# Substitutions in a minibinder against an Arthrobacter sulfurtransferase

Target, an Arthrobacter sulfurtransferase: MREIIGRAGTTVLDVRSEAEFVGERFWPSGGMQPGGRAGHIPTAVHRPFGQLYDARGAFLPVEELLKAMPVPELEEEDELITYCTVGGRAATAWYVLTEILGHKQVRVYDGSWAEWGLSADAPVETGKVPASA

Starting binder: SEELWQEFLRFFVRNPDRVWLKFRRHMRKQGGESRVILSDEEVRLMFRFMFPYFKAYEENGLSPEELFFNQ

Co-folded model of the target and the binder:
Amino acid sequence: MREIIGRAGTTVLDVRSEAEFVGERFWPSGGMQPGGRAGHIPTAVHRPFGQLYDARGAFLPVEELLKAMPVPELEEEDELITYCTVGGRAATAWYVLTEILGHKQVRVYDGSWAEWGLSADAPVETGKVPASA
Amino acid sequence: SEELWQEFLRFFVRNPDRVWLKFRRHMRKQGGESRVILSDEEVRLMFRFMFPYFKAYEENGLSPEELFFNQ
């Protein structure tokens, strides 16, 4: 996973809440993990899971999903990698990207933040990512 | 069956980590490694395994919460 950071053609999507992404909480329910660090994987793009469905848990229409999950045009060798804290939200984002939006180059970092944030030598960023034009 | 698939997706969306962790724990008993970057086929396989359990509970009038959260 670390060798993927900043690689051209690979986009890492963090689908956690803003509080998790900026480093205010380690777990989705709240709190910090002793010995762990809160934040996000360097260069990860924030695409919050909670913006993909309505109050019933039904996925939004395609038009709204395209707005919530803007991704770059992918070449043949390009890819998207989703992650969250333990994998479940990342798998849901995978479903939206592949089965609803038709992307074919999507993988899931199943270890997610529970692995990355407990790794003492893994690089970590905090705070919001500046808006990209 | 499409209606039931959509009910499963709504259930999964409301409980993504608990449902996923239950099946990931099952897959780890098969010798899987937790640091895996899953391919699209591996993720699709996980969905194929989760759905039959949900379907069996829904068709028998049982609560999916009991299936996924009582272990």

All structures and outcomes here are predictions from a structural model and have not been verified by measurement.

## R to L at position 14, R to K at position 24

This variant brings neither gain nor loss in predicted binding, so the starting design remains the running best. In the binder's first helix, L14 trades a hydrogen bond to the backbone of target R56 for packing against R56 and G57. In the second helix, K24 keeps the salt bridge to target D110 and the hydrogen bond to V86, suggesting that either positive side chain serves.

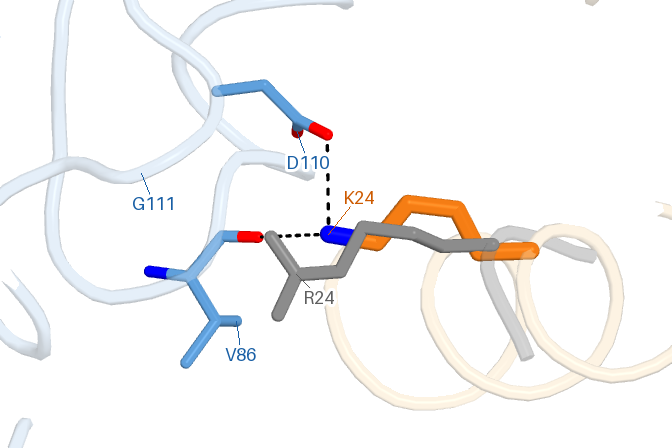
R to K at position 24 beside target V86, D110 and G111, with the old side chain gray, the new one orange and target residues blue. Only one of the repeated predictions is pictured each time, with dashes for its possible hydrogen bonds; the discussion ignores those that don't recur across predictions.

## L to G at position 9, R to N at 35, V to I at 36, I to N at 37

Judged against the running best, these substitutions sharply diminish predicted binding, and no reliable pose emerges. Binder L9 had rested on target F59 and Y95, and loop residue I37 on target M1, R107 and Y109. Removing both hydrophobic side chains may be the cause, especially as glycine also destabilizes helices.

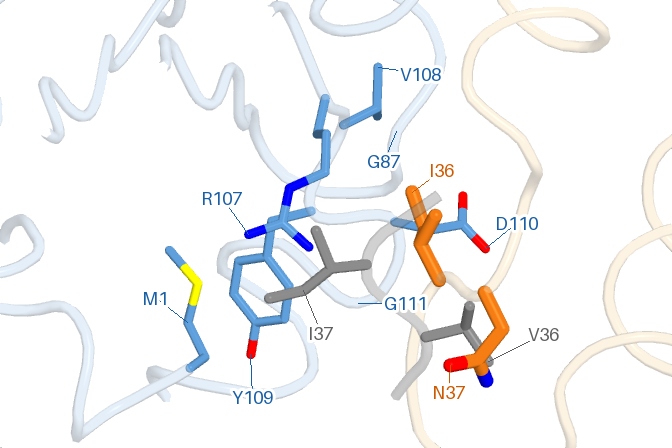
V to I at position 36 and I to N at 37, overlaid on the earlier pose near target M1 and R107 to G111.

## F to E at position 12, F to W at position 47

Predicted affinity falls steeply, and the model cannot place the binder with confidence. Binder F12 had packed against target T92, and F47, in the third helix, against target A91, W94 and Y95. Glutamate may bury a charge, and tryptophan may be too large.

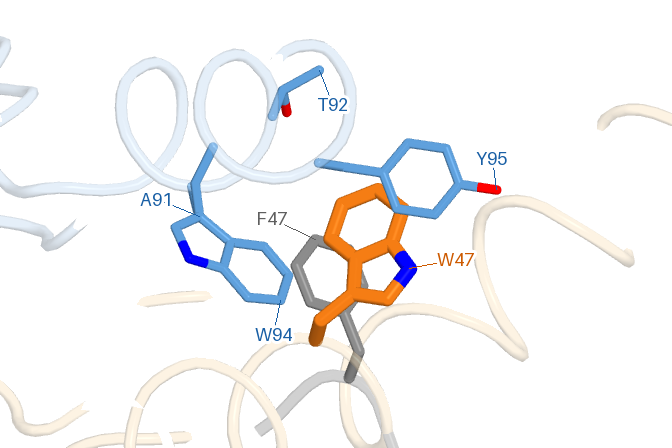
F to W at position 47, with target A91, T92, W94 and Y95.

## P to D at position 16, R to Y at position 44

With this pair, the modelled association seems to deteriorate greatly. Binder P16 had fitted against target F49, G88 and R89, whereas D16 touches only R89 and forms no salt bridge. Binder Y44 still meets target W94 but, being uncharged, loses the salt bridge to E99.

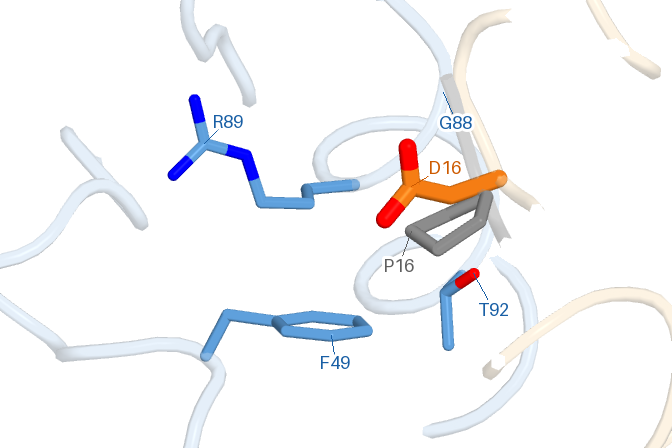
P to D at position 16, with target F49, G88, R89 and T92.

## R to K at position 24, I to E at 37, L to R at 38, A to F at 56

The result is a gain in predicted affinity, and this variant becomes the running best. The binder's loop adds two salt bridges, E37 to target R107 and R38 to target D110, while keeping its backbone hydrogen bond to V108. Binder K24 also pairs with D110, and F56 makes no lasting contact. Charge complementarity is a plausible explanation, though no substitution is isolated.

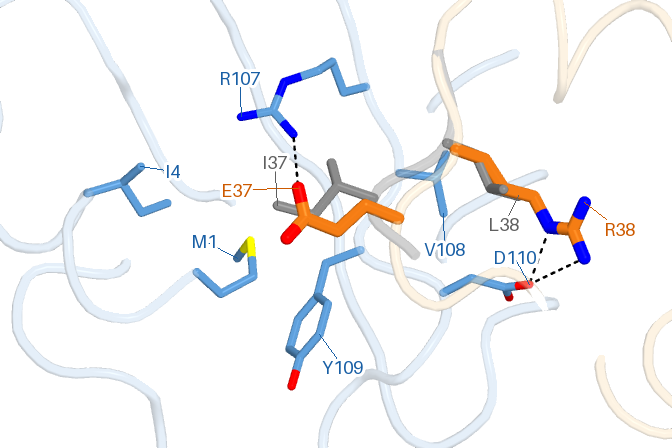
I to E at position 37 and L to R at 38, with target M1, I4 and R107 to D110.

## R to F at position 10, D to Y at 17, V to W at 43, R to I at 44

This variant is dropped, with far weaker predicted binding and no dependable pose. Binder D17 had formed a salt bridge to target R89 and hydrogen bonds to the G88 and R89 backbone, an arrangement suited to a short carboxylate. The salt bridge from binder R44 is also removed, and W43 may crowd target W94 and V108.

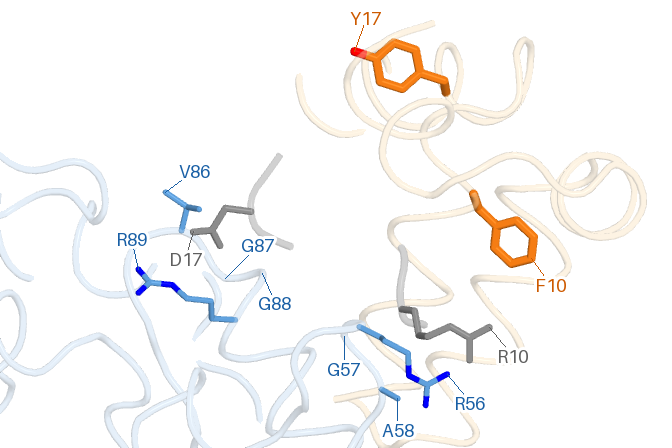
D to Y at position 17 and R to F at 10, overlaid on the earlier pose near target R56 to A58 and V86 to R89.

## K to F at position 24, R to F at position 38

Relative to the running best, these substitutions greatly reduce predicted binding and leave the pose uncertain. Both original binder residues formed salt bridges to target D110. Phenylalanines cannot balance that charge, which probably explains the loss.

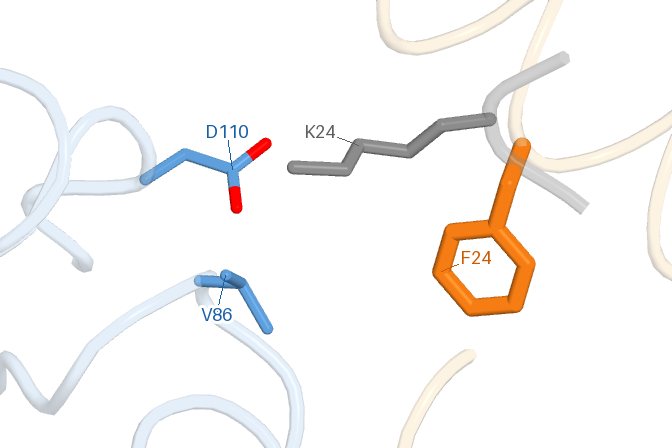
K to F at position 24, overlaid on the earlier pose beside target V86 and D110.

## S to R at position 34, V to S at position 36

Predicted affinity rises, and both loop substitutions are carried forward. Binder S36 gives up valine's packing on target Y109 and E115 for a hydrogen bond to E115, and it retains the backbone bonds to D110 and G111. Binder R34 has no stable contact, so its contribution is unclear.

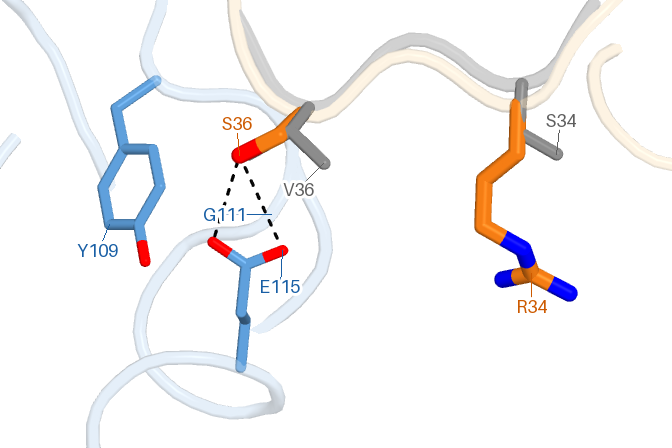
V to S at position 36 and S to R at 34, with target Y109, G111 and E115.

## D to S at position 40, L to F at position 67

Here the modelled association seems to improve, giving a new running best. In the binder's third helix, S40 keeps the packing and hydrogen bond with target W94 and adds a hydrogen bond to the V106 backbone. A neutral hydroxyl can donate to a backbone carbonyl, which a carboxylate cannot. Binder F67 makes no steady target contact, but an indirect effect is possible.

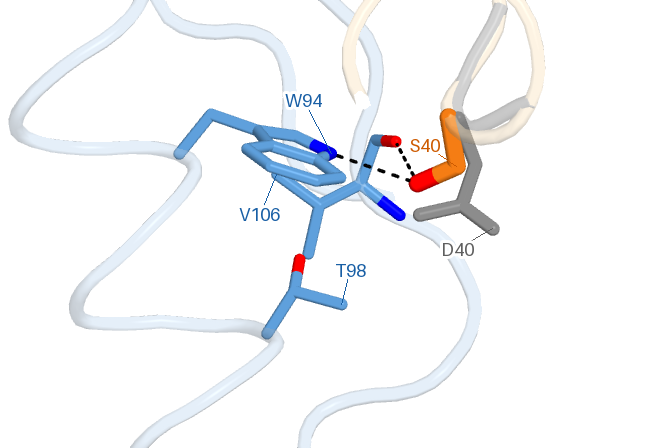
D to S at position 40, with target W94, T98 and V106.

## S to F at position 36, R to V at position 38

This pair gives a large loss in predicted affinity. Both binder positions lose their backbone hydrogen bonds to the target, along with the side-chain bonds to E115 and D110. Binder D17 also loses its salt bridge to target R89, suggesting that the disturbance spreads beyond the loop.

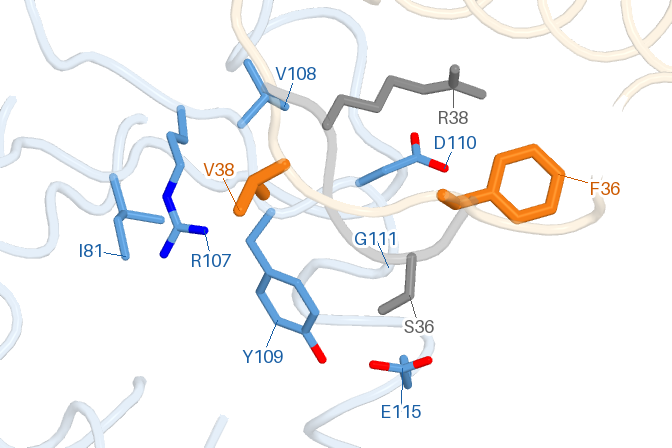
R to V at position 38 and S to F at 36, with target I81, R107 to G111 and E115.

## F to Q at position 12, R to M at 14, P to E at 16, F to L at 47

The variant is predicted to bind far worse and is discarded. Binder Q12 replaces packing on target T92 with a hydrogen bond, E16 loses target F49 and G88, and L47 no longer reaches target A91. New packing by binder M14 on target R56 and G57 apparently cannot offset the thinner nonpolar core.

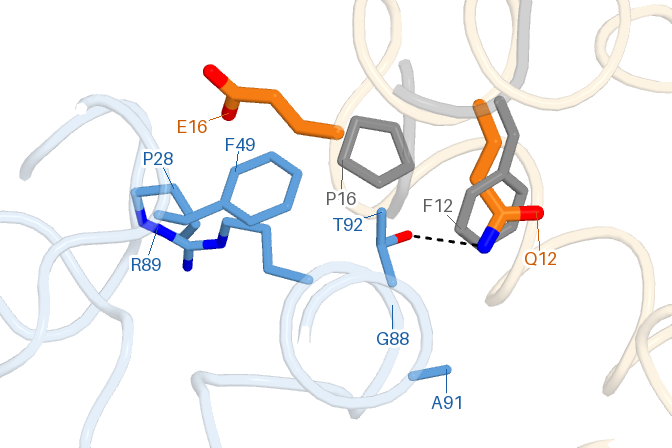
P to E at position 16 and F to Q at 12, with target P28, F49, G88, R89, A91 and T92.

## P to A at position 16, S to V at position 36

Compared with the running best, these substitutions leave predicted binding about the same and are not kept. Binder A16 preserves proline's contacts, so a small nonpolar residue seems sufficient. Binder V36 loses the hydrogen bond to target E115 but keeps the backbone bonds, which cautions against crediting serine alone for the earlier gain.

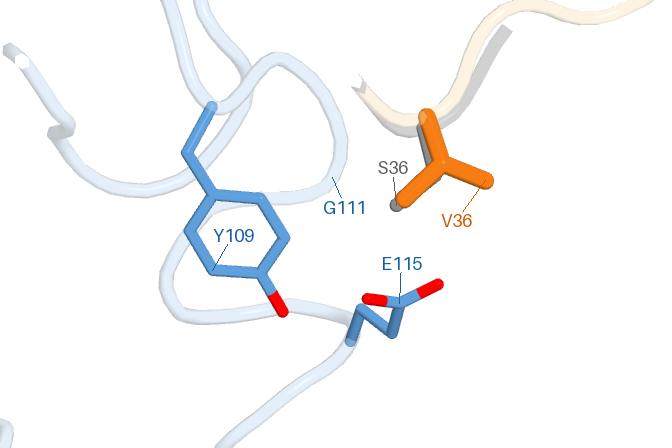
S to V at position 36, with target Y109, G111 and E115.

## V to A at position 13, V to E at position 43

Predicted affinity drops markedly. Binder A13 still touches target Y53 but is too short for G57 and F59. Binder E43 lies against target A91, W94 and V108 without a positive partner, and burying its charge is likely costly.

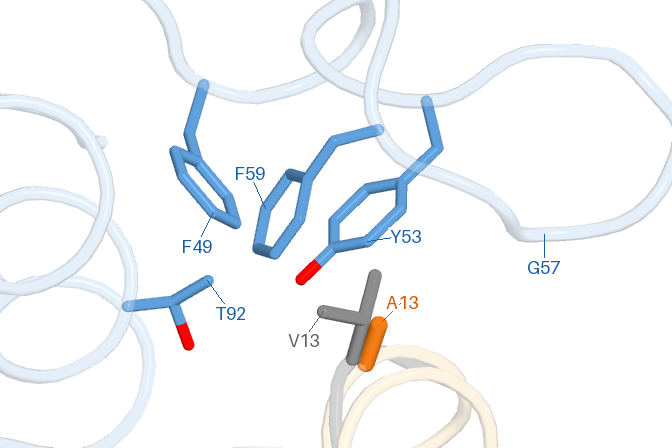
V to A at position 13, with target F49, Y53, G57, F59 and T92.

## R to E at position 35, E to P at 37, S to A at 40, V to I at 43

With these substitutions, the modelled association seems to weaken. Binder P37 packs more widely but loses the salt bridge to target R107, and neighboring S36 loses its hydrogen bonds, perhaps because proline reshapes the loop. Binder A40 cannot form serine's hydrogen bonds, while I43 keeps valine's contacts.

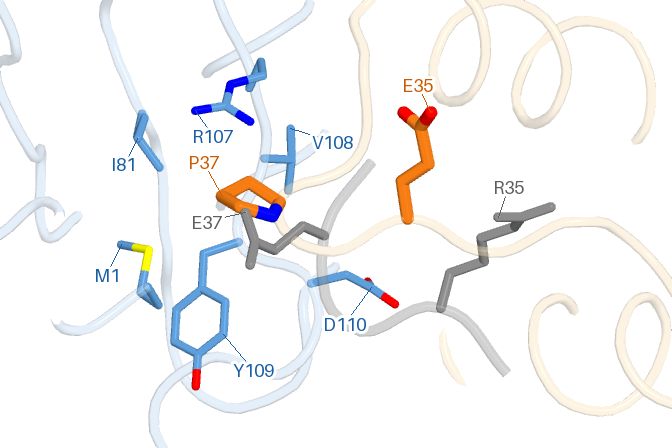
E to P at position 37 and R to E at 35, with target M1, I81 and R107 to D110.

## W to R at position 5, V to T at 13, P to A at 16, R to P at 34

The outcome is a loss in predicted affinity. Binder R5 gives up tryptophan's packing and hydrogen bond with target Y95, and both T13 and L9 lose target F59. Since alanine at position 16 was tolerated earlier, the first helix's poorer cover of these rings is the likelier cause.

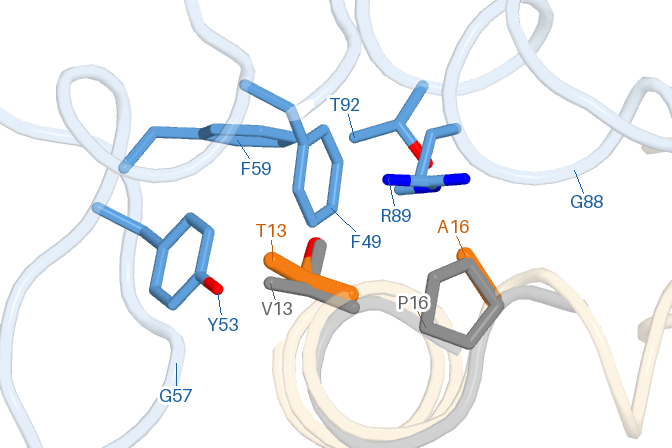
V to T at position 13 and P to A at 16, with target F49, Y53, G57, F59, G88, R89 and T92.

## L to E at position 9, R to L at 10, S to T at 36, S to N at 39

This variant is predicted to bind worse and is set aside. Binder E9 gains a hydrogen bond to target Y95 but loses F59, probably a poor trade on an aromatic surface. Binder T36 keeps its backbone bonds but only packs against target E115, while L10 and N39 change little.

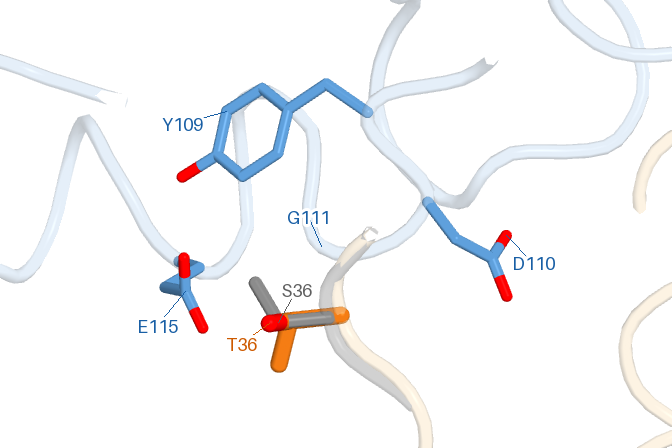
S to T at position 36, with target Y109, D110, G111 and E115.

## The final design

The best design is the variant that introduced S40 and F67, and it also carries K24, R34, S36, E37, R38 and F56. It is predicted to bind far better than the starting design, with a confidently modelled interface.

Final binder: SEELWQEFLRFFVRNPDRVWLKFKRHMRKQGGERRSERSSEEVRLMFRFMFPYFKFYEENGLSPEEFFFNQ

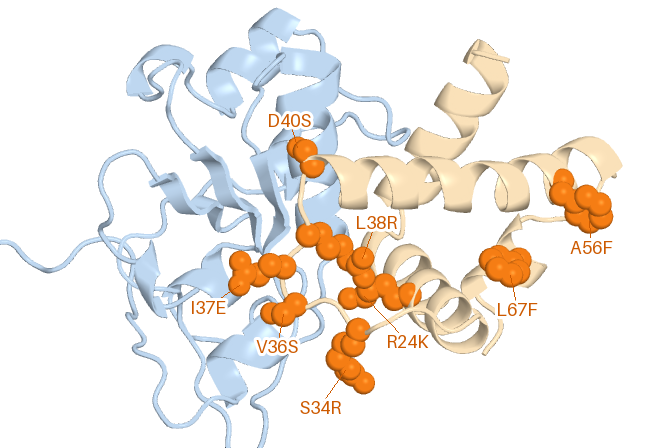
The final complex, with the target pale blue, the binder pale orange and side chains that differ from the start as orange spheres.

## What the predictions favor

Most substitutions were made in groups, so these preferences are inferences. The predictions favor hydrophobic binder side chains over the target's Y53, F59, T92, W94 and Y95: W5, L9, F12, V13, V43 and F47. Position 16 suits proline or alanine, and W20 stays against target G87, G88, A91 and D110 in the final design.

Around this core, they favor matched charges: binder D17 with target R89, E37 with R107, R44 with E99, and positive residues at 24 and 38 with D110. Binder positions 36 and 38 should keep their backbone hydrogen bonds, with serine or valine at 36, and a small hydroxyl appears to suit position 40.

They disfavor acidic residues at binder positions 9, 12, 16 and 43, smaller side chains at 9 and 13, and bulky aromatics in place of the salt-bridging residues or at position 36.